# Designing a minibinder for a hydrogenase maturation protease

The target is a hydrogenase maturation protease from Desulfovibrionales.

Target sequence: MNDVRTIVLGIGNPLLQDDRAGLEVARRVFELGLSVDTQELYTVGFEVMDRLMSYDRAFIVDACRLGNKPGTVMEVRIEDIFSSKSLASSHAITLGATLKTAYQLFPDEMPGELRIFLIEVERIDEFTDIMSPCVDQAVQQAVDIISATISPVPVSHTGGKNLTAC

Starting binder: EFTLEEIIELLEKLLKKQGLSPEDTEIITEVFKQMMQEFEEKSESEEEDEEDSVSSDDAKDKIKDRLQEIVEEQ

The predicted pose of the binder on its target:
């Protein structure tokens, strides 16, 4: 009876420069006023599983340091996080393990659609809430992708939008 | 009802049935074990009188209940 129940879960450290990127995505999505839930998590554990249950669709956003160009936004699968020994962050490994376990144990309660975005950071070595410009731009890129997925055609009429402009 | 070791062994068997490699299974079970031990230590060593770790405790209980169901089905 309900529409697609959606959650955007942002993960990060709000006091560690670019490591706040995922939190900022969730905050900006919240500010858009879309019909979705948003949550911010500072740590990864069983709480992730509980936060996702009962939703039809979930977006998870986290920072990473995988050696790509800073400010790169990557969409990954659980298998990419979970099985990759090359991930730089231990909470990324914990996230992947938690998600895999949850889907194995509760396949009918976990979201049928799960999309995971990682944002390559530039700097995480200062105690500050100011992100690097390239990471700030990546945050907005992720917000745009997520919001477009949630509301693919939010126009009341076709003013100003180009279709298939390539 | 089940010890942490028994829960971990059950999870290992379930993951192997699902086709996970031994390496991936070990990663998951080690992370799971660490998370379970962290919650056990928290509830024993701290007297958190007003604590909102309810969602984490709920997930832990759900996992234990689900694993017990799987054992009983076998």
């Amino acid at each position: 009876m309900n529409d697609v129940r959606t959650i955007v879960l942002g993960i990060g450290n709000p006091l560690l420069q670019d490591d706040r990127a995922g939190l900022e995505v969730a905050r900006r999505v919240f500010e858009l006023g879309l019909s979705v839930d948003t949550q911010e998590l500072y740590t990864v554990g069983f709480e992730v599983m509980d936060r996702l249950m009962s939703y039809d669709r979930a977006f998870i956003v986290d920072a990473c340091r995988l050696g790509n160009k800073p400010g790169t936004v990557m969409e990954v699968r659980i298998e990419d996080i979970f099985s990759s020994k090359s991930l730089a962050s231990s909470h990324a490994i914990t996230l992947g393990a938690t998600l895999k376990t949850a889907y194995q144990l509760f396949p009918d309660e976990m979201p049928g659609e799960l999309r995971i975005f990682l944002i390559e950071v530039e700097r995480i070595d200062e105690f500050t809430d100011i992100m690097s410009p390239c990471v700030d731009q990546a945050v907005q890129q992720a917000v745009d992708i997520i919001s477009a997925t949630i509301s693919p055609v939010p126009v009341s009429h076709t003013g100003g939008k180009n279709l298939t402009a390539c | 009802e089940f010890t942490l070791e028994e829960i971990i062994e059950l999870l290992e068997k379930l993951l192997k049935k699902q086709g996970l490699s031994p390496e991936d299974t070990e990663i998951i079970t080690e992370v799971f074990k660490q998370m379970m031990q962290e919650f056990e230590e928290k509830s024993e060593s701290e007297e958190e009188d007003e604590e909102d770790s309810v969602s984490s405790d709920d997930a832990k209980d759900k996992i234990k209940d689900r694993l017990q169901e799987i054992v009983e089905e076998q």

All structures and binding changes here are computed, not measured, and reflect how a structure prediction model judged each variant's interface.

## The binder's three helices

The first trial put one mutation in each binder helix: Gln18Asn, Ile28Val and Ala59Met. Gln18 had rested against the target's Gln104, Ile28 against its Phe82, Ala97 and Lys100, and Ala59 against its Phe46. The modelled interaction got stronger, and all three were carried forward.

Asn18 added a hydrogen bond to Gln104, which the binder's Leu14 now touched too, and Val28 kept the same partners. The long Met59 reached beyond Phe46 to the target's Met49, Asp50 and Met53. Both the hydrogen bond and the wider coverage could have helped.

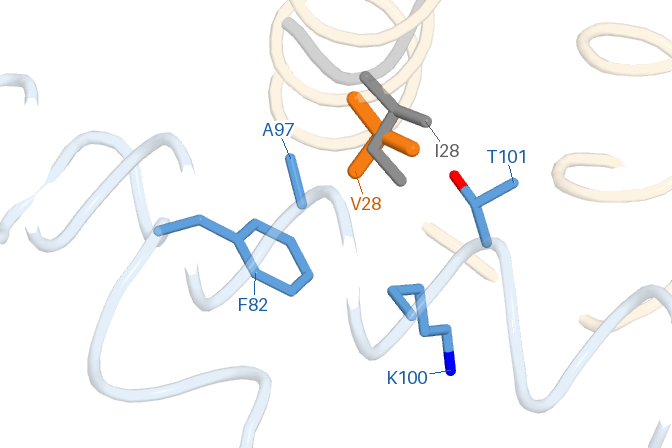
Ile28Val beside Phe82, Ala97, Lys100 and Thr101, with the old side chain in gray, the new one in orange and target residues in blue. Throughout, dashed lines are the polar contacts of just the one model drawn; the discussion ignores those that don't recur across predictions.

Trial 2 added Leu11Phe and Ser55Arg. Leu11, in the first helix, had leaned on the target's Thr101, while Ser55, in the third, only grazed its Asp50. The result was a better predicted binder and became the best design so far.

Phe11 spanned the target's Thr101 and Leu105, and Arg55 formed a salt bridge with Asp50, despite lying near the target's like-charged Arg51. The gain may have come from burying more nonpolar surface, pairing the charges, or both.

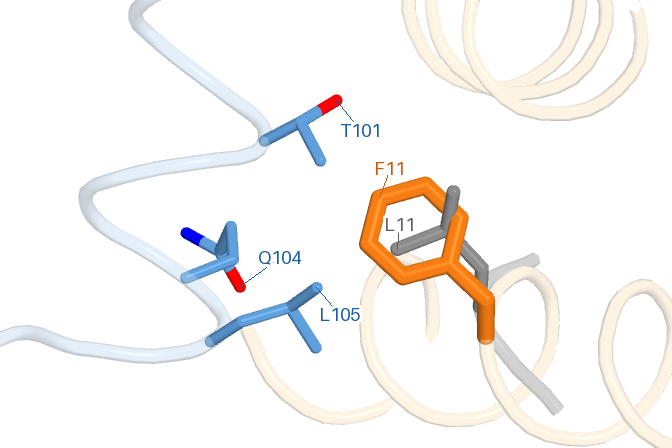
Leu11Phe with the target's Thr101, Gln104 and Leu105.

## Along the target's Lys100 to Phe106

Trial 3 combined Leu20Trp, Asp24Ser and Arg66Asn. Leu20, in a binder loop, had touched the target's Lys100, and Asp24 its Phe82. Arg66 had lain along the target's Leu105 and Phe106, hydrogen bonding to the Leu105 backbone. The set was computed to be highly unfavorable.

The variant could not be placed reliably on the target, leaving no contacts to interpret and no way to apportion blame.

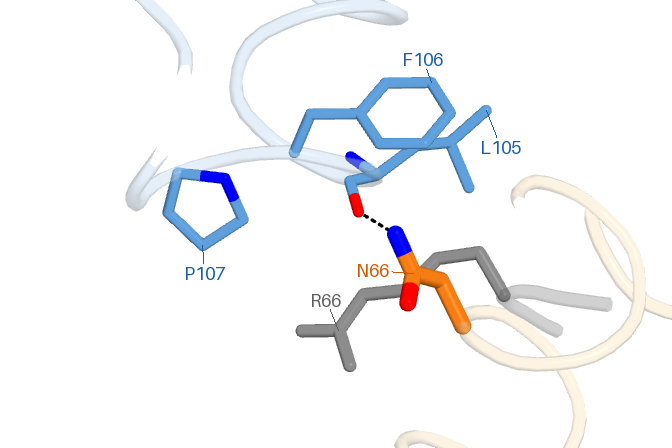
Arg66Asn near the target's Leu105, Phe106 and Pro107.

In trial 4, Phe11Asn replaced the ring covering the target's Thr101 and Leu105, and Arg55Tyr replaced the salt-bridge partner of its Asp50. This pair was expected to hurt badly.

Asn11 only skimmed Thr101, Gln104 and Leu105, Tyr55 hardly reached Asp50, and the binder's Asn18 lost its packing against Gln104. A small amide is a poor cover for nonpolar surface and tyrosine has no positive charge, so either swap could have contributed.

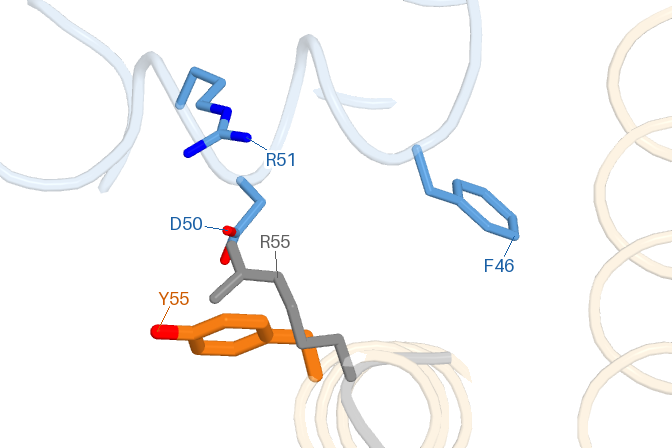
Arg55Tyr with the target's Phe46, Asp50 and Arg51.

Trial 5 made Met59Asn, Lys62Arg and Arg66His in the third helix. Met59 had covered the target's Phe46, Asp50 and Met53. Lys62 had lain against its Met53 and Phe106 with a salt bridge to Glu109, and Arg66 had engaged Leu105 and Phe106. The modelled interaction became much weaker.

Arg62 kept the salt bridge and His66 the backbone hydrogen bond, but they lost their packing against Met53 and Leu105, respectively. Asn59 merely brushed Asp50. The polar links survived, which suggests that the lost nonpolar contact mattered.

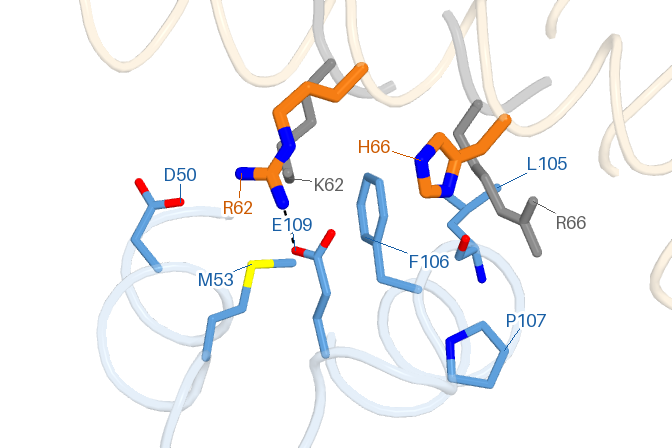
Lys62Arg and Arg66His among the target's Asp50, Met53, Leu105, Phe106, Pro107 and Glu109.

## Near the target's Phe82 and Leu105

Trial 6 tested Asp24Glu, lengthening an acidic side chain that sat against the target's Phe82. The mutation was predicted to be harmless but brought no clear gain, and it was not kept.

Glu24 still touched Phe82. The binder's Ile27 picked up the target's Ile93, while its Val31 let go of Thr94. Either acid seemed to serve here.

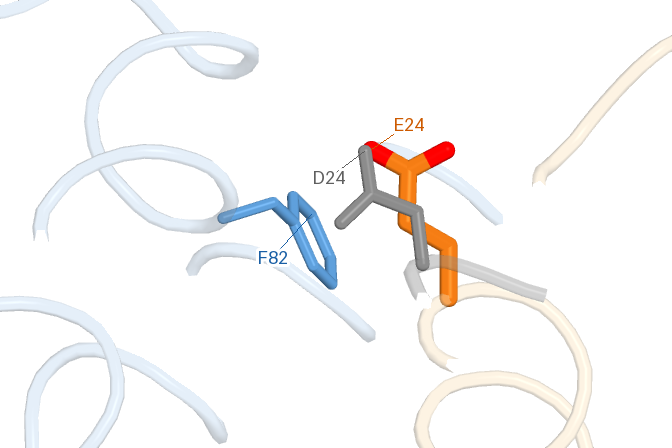
Asp24Glu next to the target's Phe82.

Trial 7 changed only Arg66, the binder residue that lay over the target's Leu105 and Phe106 and bonded to the Leu105 backbone. Arg66Met gave a poorer predicted binder.

Methionine still contacted both residues, but its side chain cannot donate a hydrogen bond. That missing link is the likeliest cause: arginine offers both a greasy stem and a polar tip.

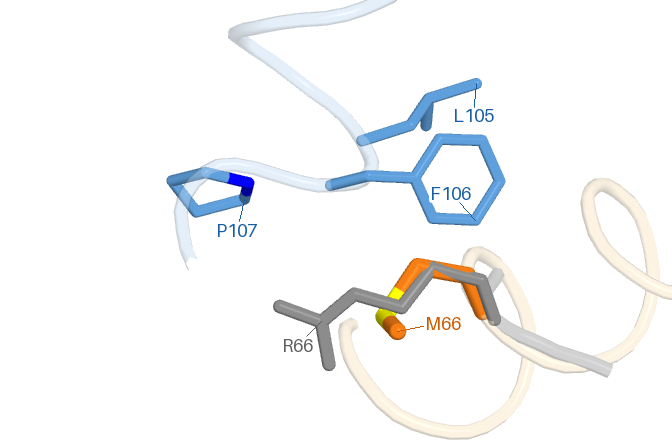
Arg66Met with the target's Leu105, Phe106 and Pro107.

## The binder's loop and its flanking helices

Trial 8 tried Leu20Trp alone, at the loop position touching the target's Lys100. It was predicted to be very harmful.

Trp20 reached the target's Phe82 as well as Lys100, but the binder's Val28 lost contact with Lys100. The bulky indole may have disturbed the packing around it. This mutation could also account for much of the loss in trial 3.

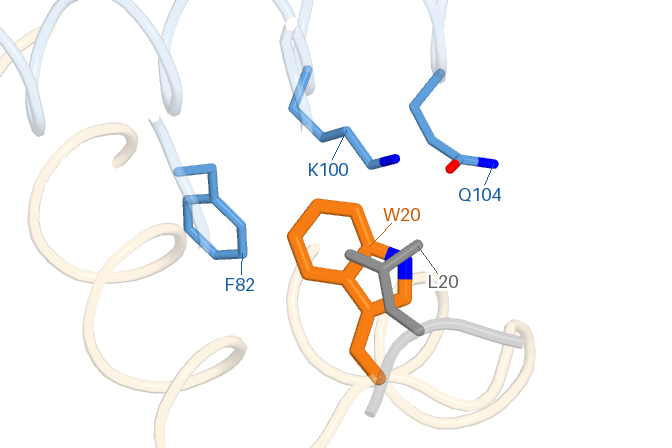
Leu20Trp among the target's Phe82, Lys100 and Gln104.

Phe11Trp and Leu20Gln came together in trial 9. Phe11 had covered the target's Thr101 and Leu105, and Leu20 had met its Lys100. The variant was a far poorer predicted binder.

Trp11 kept both partners and added Gln104, whereas Gln20 made only glancing contact with Phe82 and Lys100. A polar residue in the loop may have been the problem, though the larger ring at position 11 cannot be cleared.

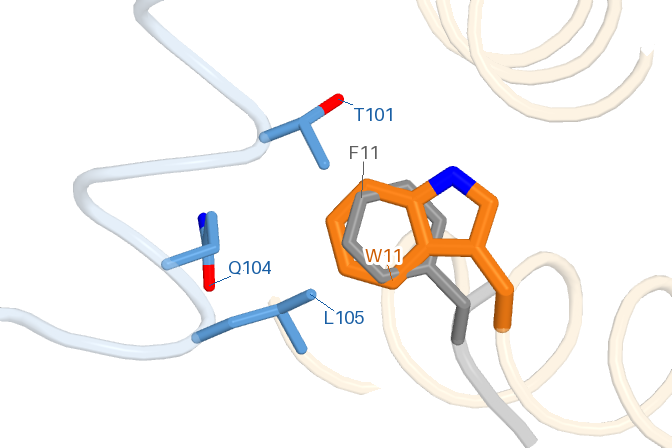
Phe11Trp beside the target's Thr101, Gln104 and Leu105.

Trial 10 paired Leu20Trp, again facing the target's Lys100, with Val31Phe in the second helix, where valine had sat against the target's Thr94 and Ala97. The combination was computed to be strongly unfavorable.

Trp20 again touched Phe82 and Lys100, and Phe31 extended to the target's Thr98, while the binder's Asn18 lost its packing with Gln104. Since Leu20Trp was already costly alone, this showed only that Phe31 did not rescue it.

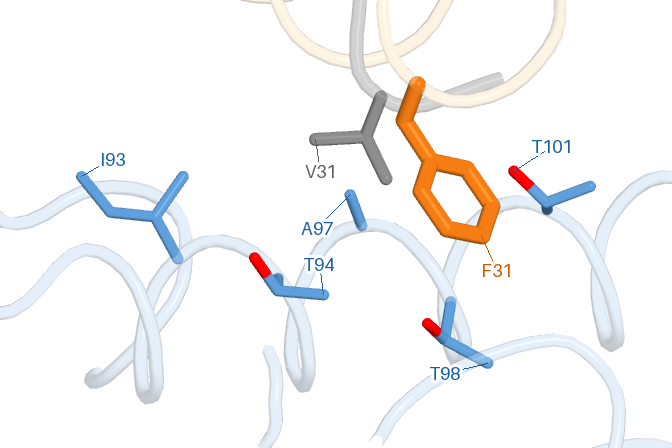
Val31Phe with the target's Ile93, Thr94, Ala97, Thr98 and Thr101.

## The target's Met53, Phe106 and Glu109

Trial 11 introduced Glu23Asn, Ile27Leu and Lys62Gln. Glu23 had lightly touched the target's Ser84, and Ile27 its Phe82, Ile93 and Ala97. Lys62 had contacted Met53 and Phe106 while pairing with Glu109. Together, the mutations were expected to hurt.

Asn23 found no lasting partner, and Leu27 settled more firmly against Phe82 and Ile93. Gln62 retained only Phe106. Losing Met53 and the salt bridge is a plausible cause, though it was not isolated here.

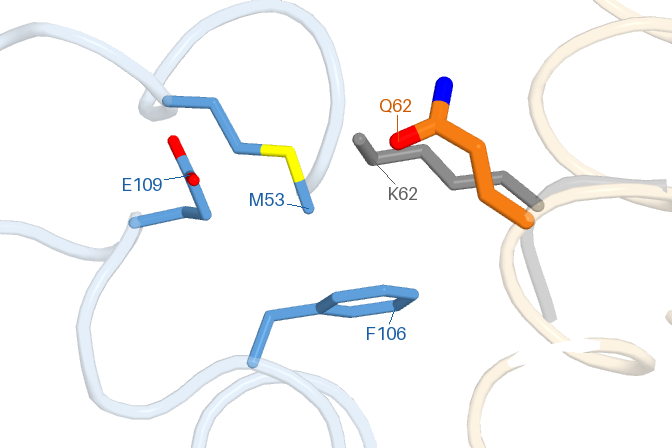
Lys62Gln near the target's Met53, Phe106 and Glu109.

Trial 12 used Lys62Val alone, putting a short, branched side chain where lysine had spanned the target's Met53, Phe106 and Glu109. The modelled interaction weakened.

Like glutamine, valine held on to Phe106 only. It probably lacked the reach for Met53, and it had no charge to offer Glu109.

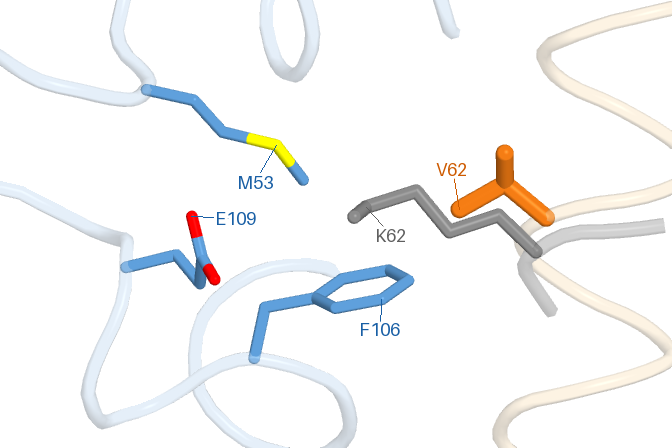
Lys62Val facing the target's Met53, Phe106 and Glu109.

Trial 13 offered the same three target residues an aromatic ring with a hydroxyl, through Lys62Tyr. This was computed to be unfavorable.

Tyr62 touched Phe106 and Glu109 and hydrogen bonded to the latter, while the binder's Ile70 gained contact with the target's Leu105. Those additions apparently did not make up for the salt bridge and Met53. Of the residues tried at position 62, only lysine kept both.

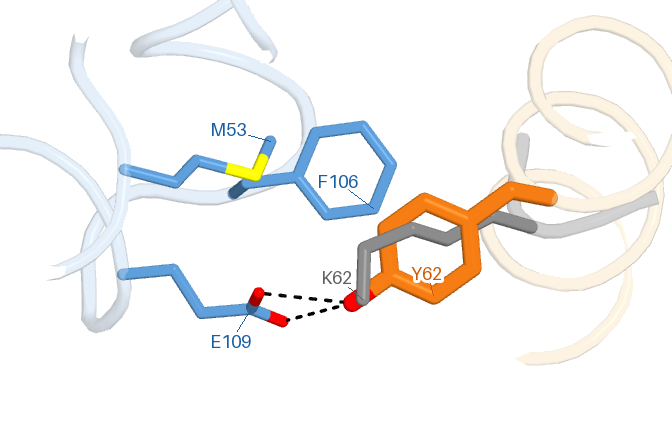
Lys62Tyr with the target's Met53, Phe106 and Glu109.

## The target's Gln104 and Leu105

Trial 14 brought Leu15Ser, Asn18Gln and Phe39Val. Leu15 and Asn18 had both pressed against the target's Gln104, with Asn18 also hydrogen bonding to it, and Phe39 had met the target's Phe46. The set was predicted to be harmful.

Ser15 traded packing for a hydrogen bond to Gln104, Gln18 stayed in contact but lost its bond, and Val39 had no consistent partner. With one hydrogen bond exchanged for another, the reduced packing at positions 15 and 39 may explain the decline.

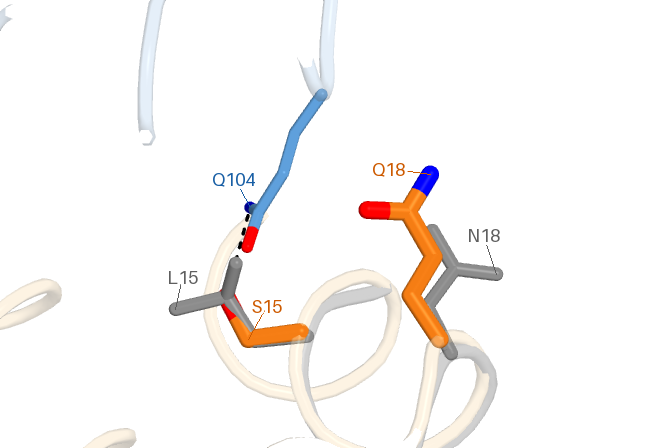
Asn18Gln and Leu15Ser around the target's Gln104.

Trial 15 combined Leu20Phe, Arg66Leu and Leu67Glu. Leu20 had contacted the target's Lys100, Arg66 its Leu105 and Phe106, and Leu67 its Leu105. Predicted binding fell sharply.

No trustworthy arrangement of the complex emerged, so any explanation rests on chemistry. The mutations added bulk to the loop, removed the donor for the backbone hydrogen bond and put a charge beside the nonpolar Leu105.

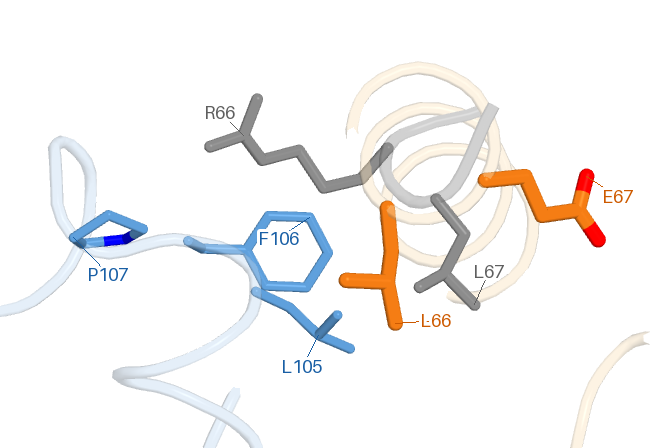
Arg66Leu and Leu67Glu near the target's Leu105, Phe106 and Pro107, with the variant overlaid on the earlier design's pose.

## The target's Phe46 and Thr101

In trial 16, Phe39Met replaced a ring in the second helix that had rested on the target's Phe46. It was predicted to be helpful, and the variant became the best design so far.

Met39 kept the Phe46 contact. One turn along the helix, the binder's Lys42 now met Phe46 too and formed a salt bridge with the target's Glu47. A flexible methionine may have made room for that lysine while still reaching Phe46, as valine had not.

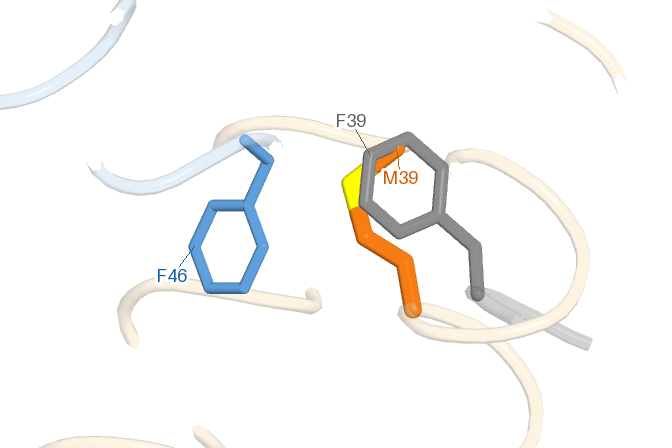
Phe39Met beside the target's Phe46.

Trial 17 applied Phe11Thr to this design, at the ring lying over the target's Thr101 and Leu105. The mutation was expected to hurt.

Thr11 made only faint contact with either. Elsewhere, the binder's Phe32 and Met36 gained the target's Phe46, and Met35 exchanged the target's Met49 for Thr98. The binder's Leu20 lost Lys100, and Lys42 came off Phe46. As with asparagine, a small polar residue seemed unable to fill the space.

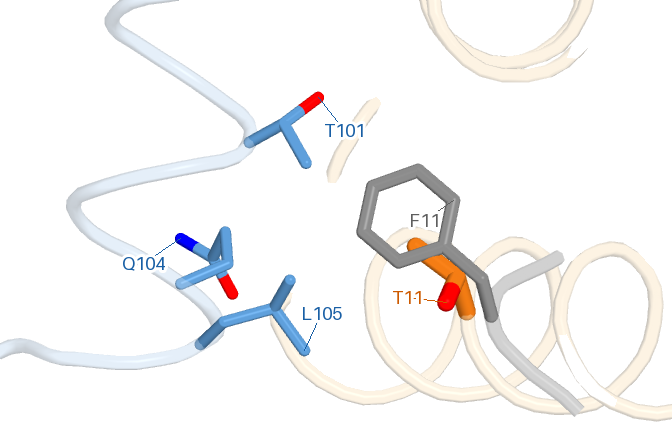
Phe11Thr with the target's Thr101, Gln104 and Leu105.

Trial 18 tested Met35Tyr, where methionine had nestled against the target's Phe46 and Met49. The modelled interaction got far weaker.

Tyr35 kept both contacts and added a hydrogen bond to the target's Asp50, but the binder shifted. Its Phe11 left Leu105 for Phe46, its Leu15 and Asn18 lost their packing against Gln104, and Asn18 moved toward Phe82 and Lys100. The rigid ring probably could not be accommodated without displacing the first helix.

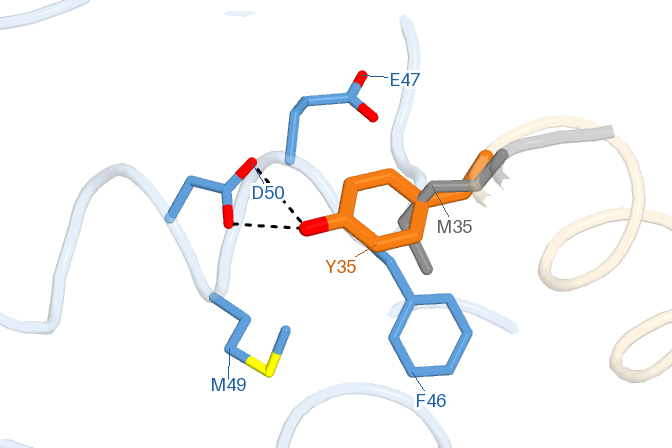
Met35Tyr with the target's Phe46, Glu47, Met49 and Asp50, with the earlier binder overlaid on the variant's pose.

## What the target wants

The best design overall came from trial 16 and carried Leu11Phe, Gln18Asn, Ile28Val, Phe39Met, Ser55Arg and Ala59Met. It was a far better predicted binder than the start, with a confidently modelled interface.

Final binder: EFTLEEIIELFEKLLKKNGLSPEDTEIVTEVFKQMMQEMEEKSESEEEDEEDSVRSDDMKDKIKDRLQEIVEEQ

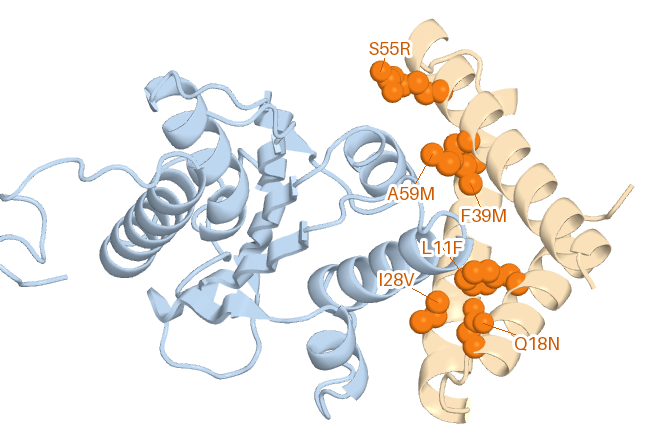
The whole final complex, with the target in pale blue, the binder in pale orange and side chains that differ from the start as orange spheres.

The predictions favor flexible, nonpolar side chains around the target's Phe46 and Met49, supplied by methionines at binder positions 35, 39 and 59. They favor phenylalanine at 11 over the target's Thr101 and Leu105, and leucine at 20 against its Lys100. The best design also held the target's Gln104 with Leu14, Leu15 and a hydrogen bond from Asn18, and covered its Ala97 with Val28 and Val31, though none of these was tested alone.

Around that core, the predictions favor long, positive side chains. The binder's Lys62 and Arg66 have the clearest support, each combining nonpolar contact with a polar link, to the target's Glu109 and Leu105 backbone respectively. Its Lys42 and Arg55 add salt bridges to the target's Glu47 and Asp50. Position 24 accepts either acid.

The predictions argue against tryptophan at 20, tyrosine at 35, small polar residues at 11, and giving up the charge at 62 or the hydrogen bond at 66. On this target, an added contact was no guarantee of better predicted binding when it came at the expense of those already in place.